# Designing an antibody Fv against ribonuclease VapC

The target is ribonuclease VapC from a Candidatus Woesearchaeota archaeon.

Target sequence: MILTLDTSILIDLEQAIPETIEKLKRLSELHHSPAHITFISYFEFYFGITGRSPKNYQKAYEFLQKFPVLQPTKRTAEILAKIKKEHEQKGQTLPLADLLIVSQVQEHNLLLVTKDKDFQIFDYIPKVIL

Starting Fv, numbered sequentially along each chain: VH: QVQLKESGPGLVAPSQSLSITCTVSGLSLDDYYMNWVRQPPGKGLEWLGMILNDGYISYNSTLKSRLSISKDNSKSQIFLKMNSLQTIDDARYYCVRSNQVLPGLDYWGQGTLVTVSA VL: QAVVTQESALTTSPGETVTLTCRSSTGADPLFFFANWVQEKPDHLFTGLIGATSYRLPGVPARFSGSLIGDKAALTITGAQTEDEAIYFCALLYNNQWVFGGGTKLTVL

All structures and binding outcomes here come from computational prediction, not measurement.

## The light-chain loops and CDR-H3

How would you classify light-chain L31H with F32Q: enhancing, neutral or detrimental?

Prediction: Strongly detrimental. In the starting design's CDR-L1, L31 packs against target L24 and S28 and shares a backbone hydrogen bond with target A35, while F32 rests on target K66 and F67. The variant has no reliable pose, perhaps because polar side chains replace both hydrophobic contacts.

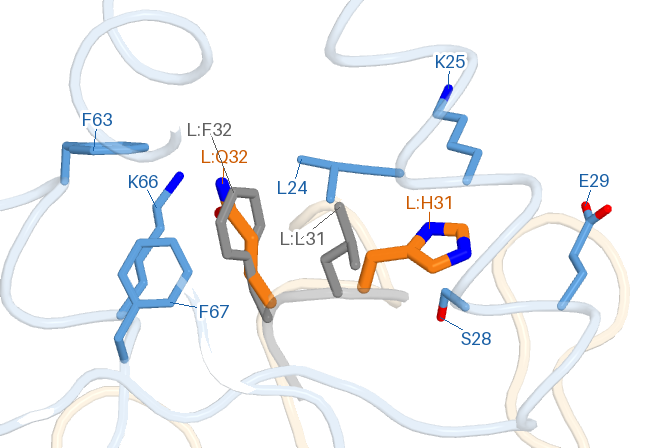
Light-chain L31H and F32Q, overlaid on the earlier pose near target L24, S28, K66 and F67, with old side chains gray, new ones orange and target residues blue. In every panel, a dashed line is a polar contact in that particular model; some don't hold up in repeat predictions, and the text doesn't count them.

Is heavy-chain P103L with light-chain L31I worth pursuing?

Prediction: Yes, it binds better. In CDR-H3, P103 only grazes target H36, whereas leucine reaches H36 and P68, plausibly burying more surface. Light-chain I31 keeps the L24 and S28 packing without the A35 hydrogen bond, and light-chain A52 and Y55 gain contacts at the target's N-terminus. Both mutations carry forward.

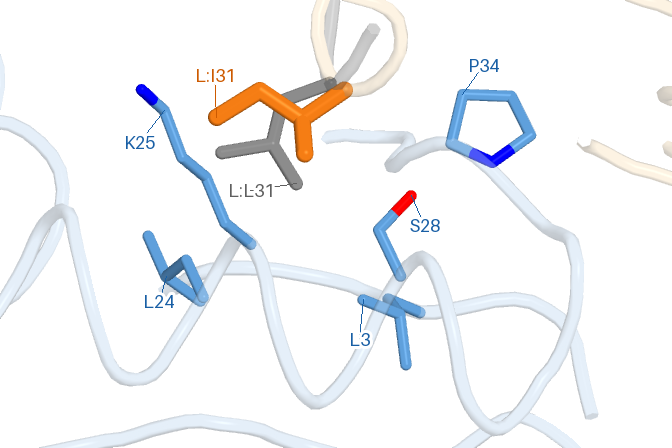
Light-chain L31I beside target L24 and S28.

Would heavy-chain N53D with light-chain A52P be a step backward?

Prediction: Yes, binding worsens greatly. Heavy-chain 53, in CDR-H2, loses its faint contact with target Q71 and T73. Light-chain 52 shifts from target I2 to P34, and light-chain S54 loses its hydrogen bond to the backbone of target H32. Proline may distort CDR-L2, though the new charge could also contribute.

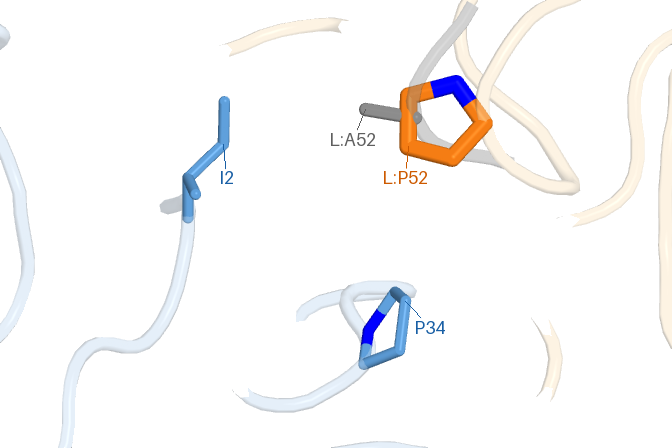
Light-chain A52P beside target I2 and P34.

Is light-chain A52Y with Y55D enhancing, neutral or detrimental?

Prediction: Detrimental. Y52 extends beyond target I2 to pack on P34 and H36 and hydrogen-bond to their backbones. However, D55 gives up tyrosine's packing on target M1 and its hydrogen bonds to the M1 and I2 backbone. Heavy-chain L103 and light-chain F34 also lose target H36, suggesting that the bulky Y52 displaces existing contacts.

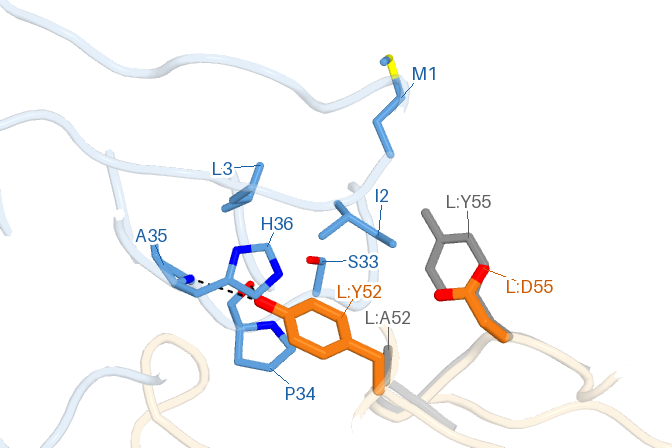
Light-chain A52Y and Y55D near target M1, I2, P34 and H36.

## Around target H36

Is the light-chain F32K and F34S variant worth pursuing?

Prediction: No, it binds far worse. F32 covers target K66 and F67, and F34 lies against target P34, A35, H36 and P68. Without these rings, no dependable pose emerges. Serine is probably too small to fill the space, and lysine brings a positive charge near target K66.

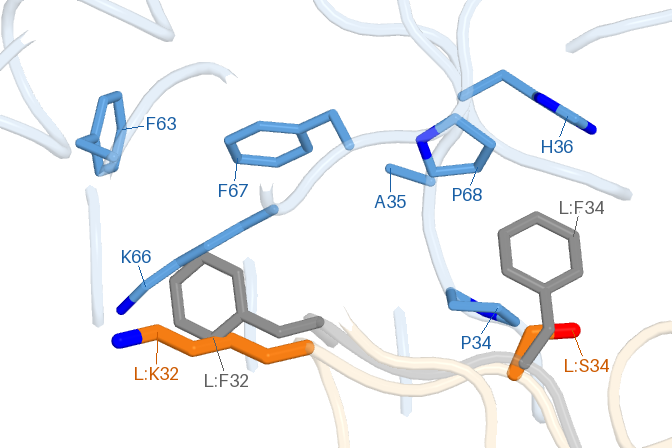
Light-chain F32K and F34S, overlaid on the earlier pose near target P34, H36, K66, F67 and P68.

Would heavy-chain V101E with light-chain F34A set the binder back?

Prediction: Yes, binding falls sharply. V101 packs on target H108 and hydrogen-bonds through its backbone to target H36, which F34 also touches. The variant cannot be placed with confidence. Adding a charge at one nonpolar contact while shrinking the other may undermine the whole H36 region.

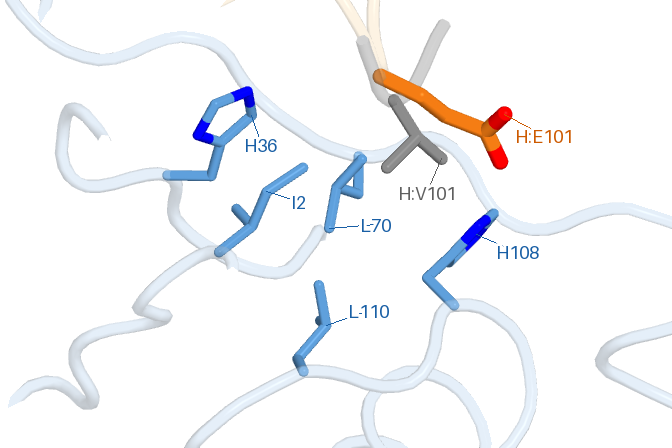
Heavy-chain V101E near target H36 and H108.

How would you classify heavy-chain V101I with L102V?

Prediction: Neutral. I101 preserves valine's contacts with target H36 and H108, and position 102 only brushes target I2 either way. These conservative hydrophobic swaps seem tolerated, even though heavy-chain L103 slips off H36. Neither is kept.

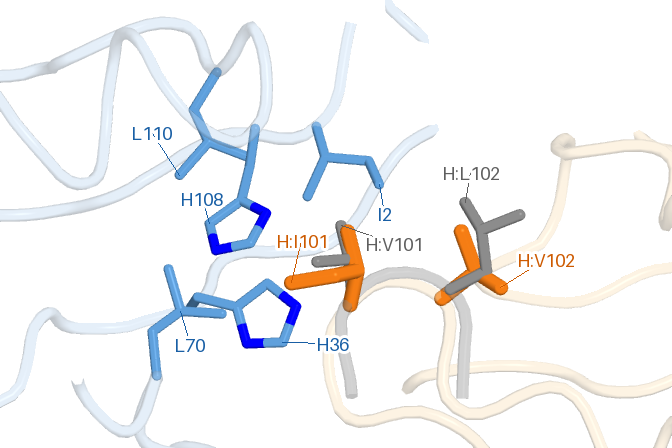
Heavy-chain V101I and L102V near target I2, H36 and H108.

## CDR-H2 and the light-chain loops

Is heavy-chain L52E with light-chain L93F worth pursuing?

Prediction: Yes, binding improves. Heavy-chain 52 stays at the fringe of target Q71, while light-chain 93, in CDR-L3, goes from packing on target P68 to grazing it. Heavy-chain L103 also loses target H36, so the contacts do not explain the gain. Both mutations join the best design so far.

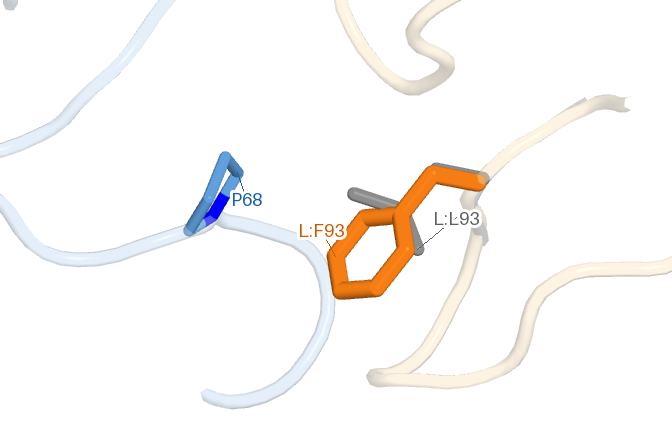
Light-chain L93F beside target P68.

Would heavy-chain D54E with light-chain Y55N be a step backward?

Prediction: No, more like standing still. D54 only skims target Q71, while the longer glutamate reaches T73. N55 loses tyrosine's hold on target M1 and I2, and heavy-chain Q100 loses target L70 and Q71. New packing by heavy-chain L102 and L103 and light-chain I31 may compensate. The pair is set aside.

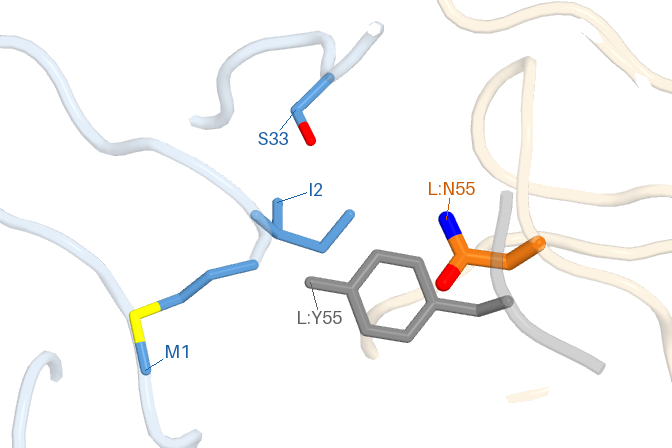
Light-chain Y55N beside target M1, I2 and S33.

Is light-chain I31S with F34I enhancing, neutral or detrimental?

Prediction: Highly detrimental. In the best design so far, I31 packs on target L24 and A35, with the A35 backbone hydrogen bond present, and F34 spans target P34 to H36 plus P68. The variant finds no convincing pose. Serine offers little nonpolar surface, and isoleucine may be a poor substitute for a flat ring.

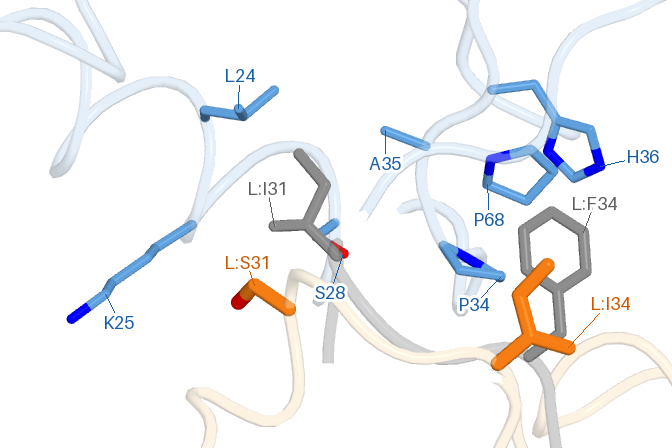
Light-chain I31S and F34I near target L24, P34, A35, H36 and P68.

Is heavy-chain E52L with light-chain I31L worth pursuing?

Prediction: Not for binding; it is essentially unchanged. Both mutations restore starting residues. Heavy-chain 52 loses its marginal contact with target Q71, while light-chain L31 retains target L24 and A35 and adds S28. Either branched side chain appears to suit this patch. Neither reversion is adopted here.

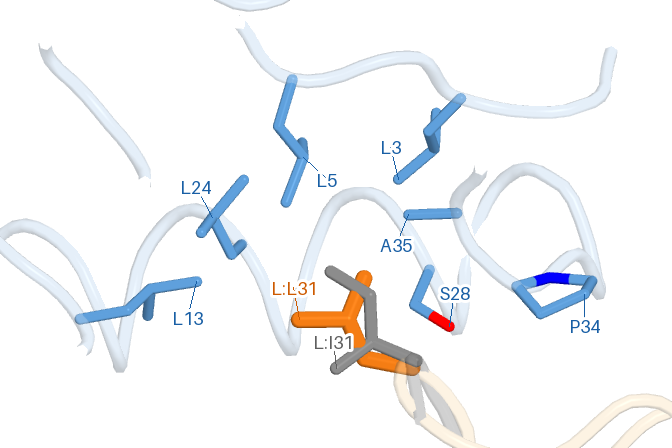
Light-chain I31L among target L24, S28 and A35.

## CDR-L1 and its partners

Would light-chain D29L with I31Y be a step backward?

Prediction: No, binding stays about level. Position 29 loses its salt bridge to target K25. Y31 keeps target L24 and the A35 hydrogen bond, reaches L13 and K25, and hydrogen-bonds through its backbone to S28. The site evidently has room for a ring, whose contacts may offset the lost charge pair. The variant is not kept.

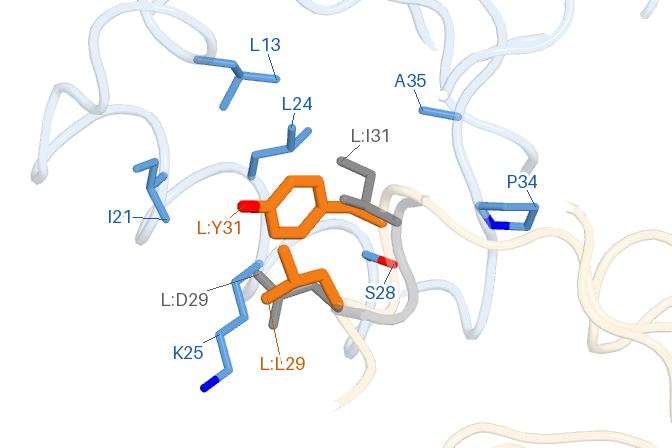
Light-chain D29L and I31Y near target L13, L24, K25 and S28.

How would you classify light-chain F33R with S54N?

Prediction: Neutral. Position 33 hardly meets target P34 with either side chain, which may be why it accepts a charge. N54 packs on target H32 as serine does, but its hydrogen bond moves from the H32 backbone to that of H31. The best design so far stands.

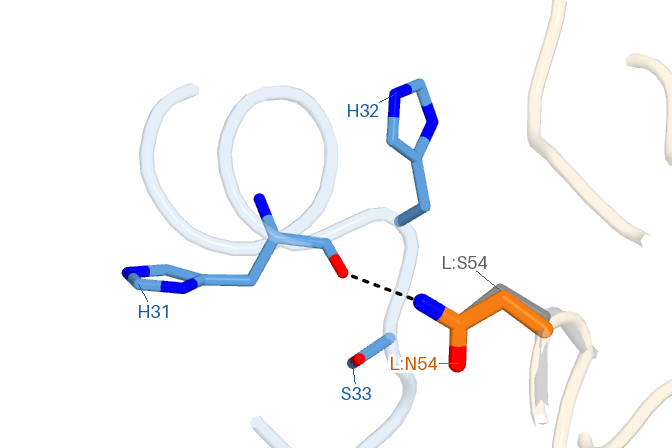
Light-chain S54N beside target H31, H32 and S33.

Is the light-chain I31A, F33P and Y55G variant worth pursuing?

Prediction: No, it binds much worse. The mutations trim the side chain touching target L24 and A35, remove the ring on target M1 and I2, and put proline beside light-chain F34. No trustworthy pose remains. Lost packing and altered loop shape are both plausible causes.

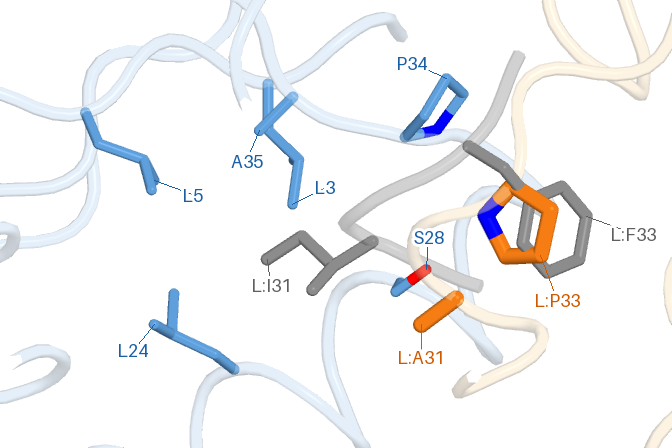
Light-chain I31A and F33P, overlaid on the earlier pose near target L24, P34 and A35.

Would heavy-chain N53L with light-chain I31L be a step backward?

Prediction: No, a step forward. L31 keeps target L24 and the A35 hydrogen bond, trading A35 packing for S28. Heavy-chain 53 stays peripheral, near target T73 and now Q71, but neighboring D54 gains a hydrogen bond and packing with Q71, and light-chain F93 settles onto target P68. I31L brought no gain alongside E52L, so a CDR-H2 adjustment may matter, though this is not isolated. Both mutations carry forward.

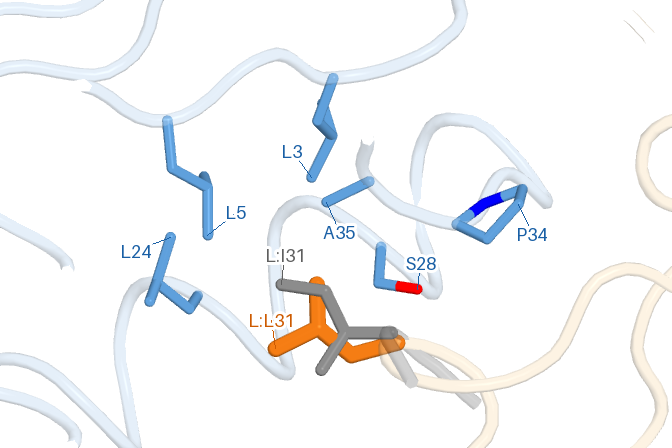
Light-chain I31L near target L24, S28 and A35.

Is light-chain A28F with F32Y and N96K enhancing, neutral or detrimental?

Prediction: Enhancing. Y32 preserves the aromatic packing on target K66 and F67. Position 28 still has no stable target contact, and position 96 stays at the edge of target Q65. Light-chain P30 and L31 gain backbone hydrogen bonds to target S28, although light-chain F93 leaves target P68. CDR-L1 may be better seated, but no single mutation can be credited. All three are kept.

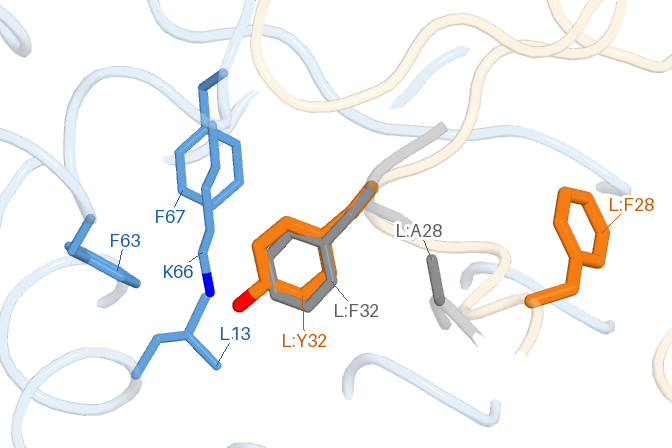
Light-chain A28F and F32Y, with target F63, K66 and F67.

Is light-chain Y32E with F33Y and T53I worth pursuing?

Prediction: No, it binds worse. E32 retains target F67 but loses K66, despite their opposite charges, and position 33 still only grazes target P34. I53 extends threonine's contact with target H32 to S33 and P34, and heavy-chain E52 gains a hydrogen bond to target Q71. Losing the ring at 32 probably outweighs these additions.

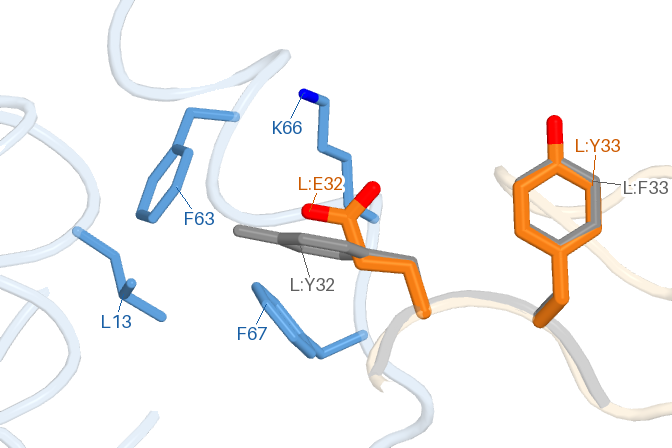
Light-chain Y32E and F33Y, with target F63, K66 and F67.

## What the predictions favor

The best design overall carries heavy-chain L52E, N53L and P103L, plus light-chain A28F, F32Y, L93F and N96K. It has a confidently modelled interface and is predicted to bind far better than the start.

Final sequence: VH: QVQLKESGPGLVAPSQSLSITCTVSGLSLDDYYMNWVRQPPGKGLEWLGMIELDGYISYNSTLKSRLSISKDNSKSQIFLKMNSLQTIDDARYYCVRSNQVLLGLDYWGQGTLVTVSA VL: QAVVTQESALTTSPGETVTLTCRSSTGFDPLYFFANWVQEKPDHLFTGLIGATSYRLPGVPARFSGSLIGDKAALTITGAQTEDEAIYFCALFYNKQWVFGGGTKLTVL

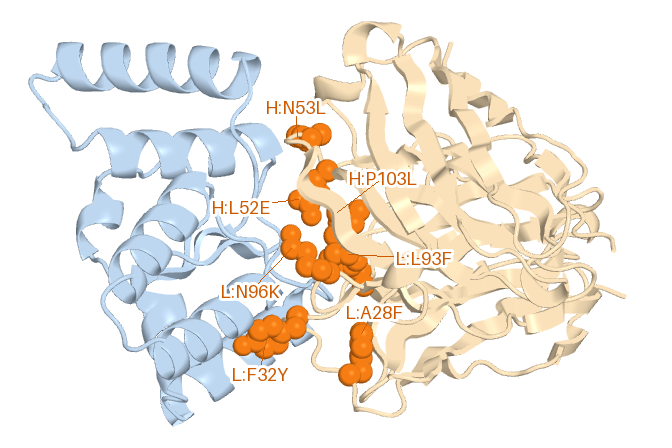
The final complex, with the target pale blue, the binder pale orange and side chains that differ from the start as orange spheres.

The predictions favor a sizeable hydrophobic side chain at light-chain 31 (leucine, isoleucine or tyrosine) against target L24, phenylalanine or tyrosine at 32 against target K66 and F67, and phenylalanine at 34 against target P34 to H36 and P68. In CDR-L2, they favor alanine at 52, a small hydrogen-bonding residue at 54 near target H32, and tyrosine at 55 on target M1 and I2, although asparagine is tolerated there in one pairing. Light-chain framework residues S67 and L68 also contact target H32.

On the heavy chain, the modelled interface rests on Q100 against target H36, L70 and Q71, valine or isoleucine at 101 against target H108, and leucine at 103 against target P68.

Since every variant combines mutations, the cautions are inferences: avoid small or strongly polar residues at light-chain 31, non-aromatic ones at 32 and 34, proline at 33 or 52, tyrosine at 52, and a negative charge at heavy-chain 101.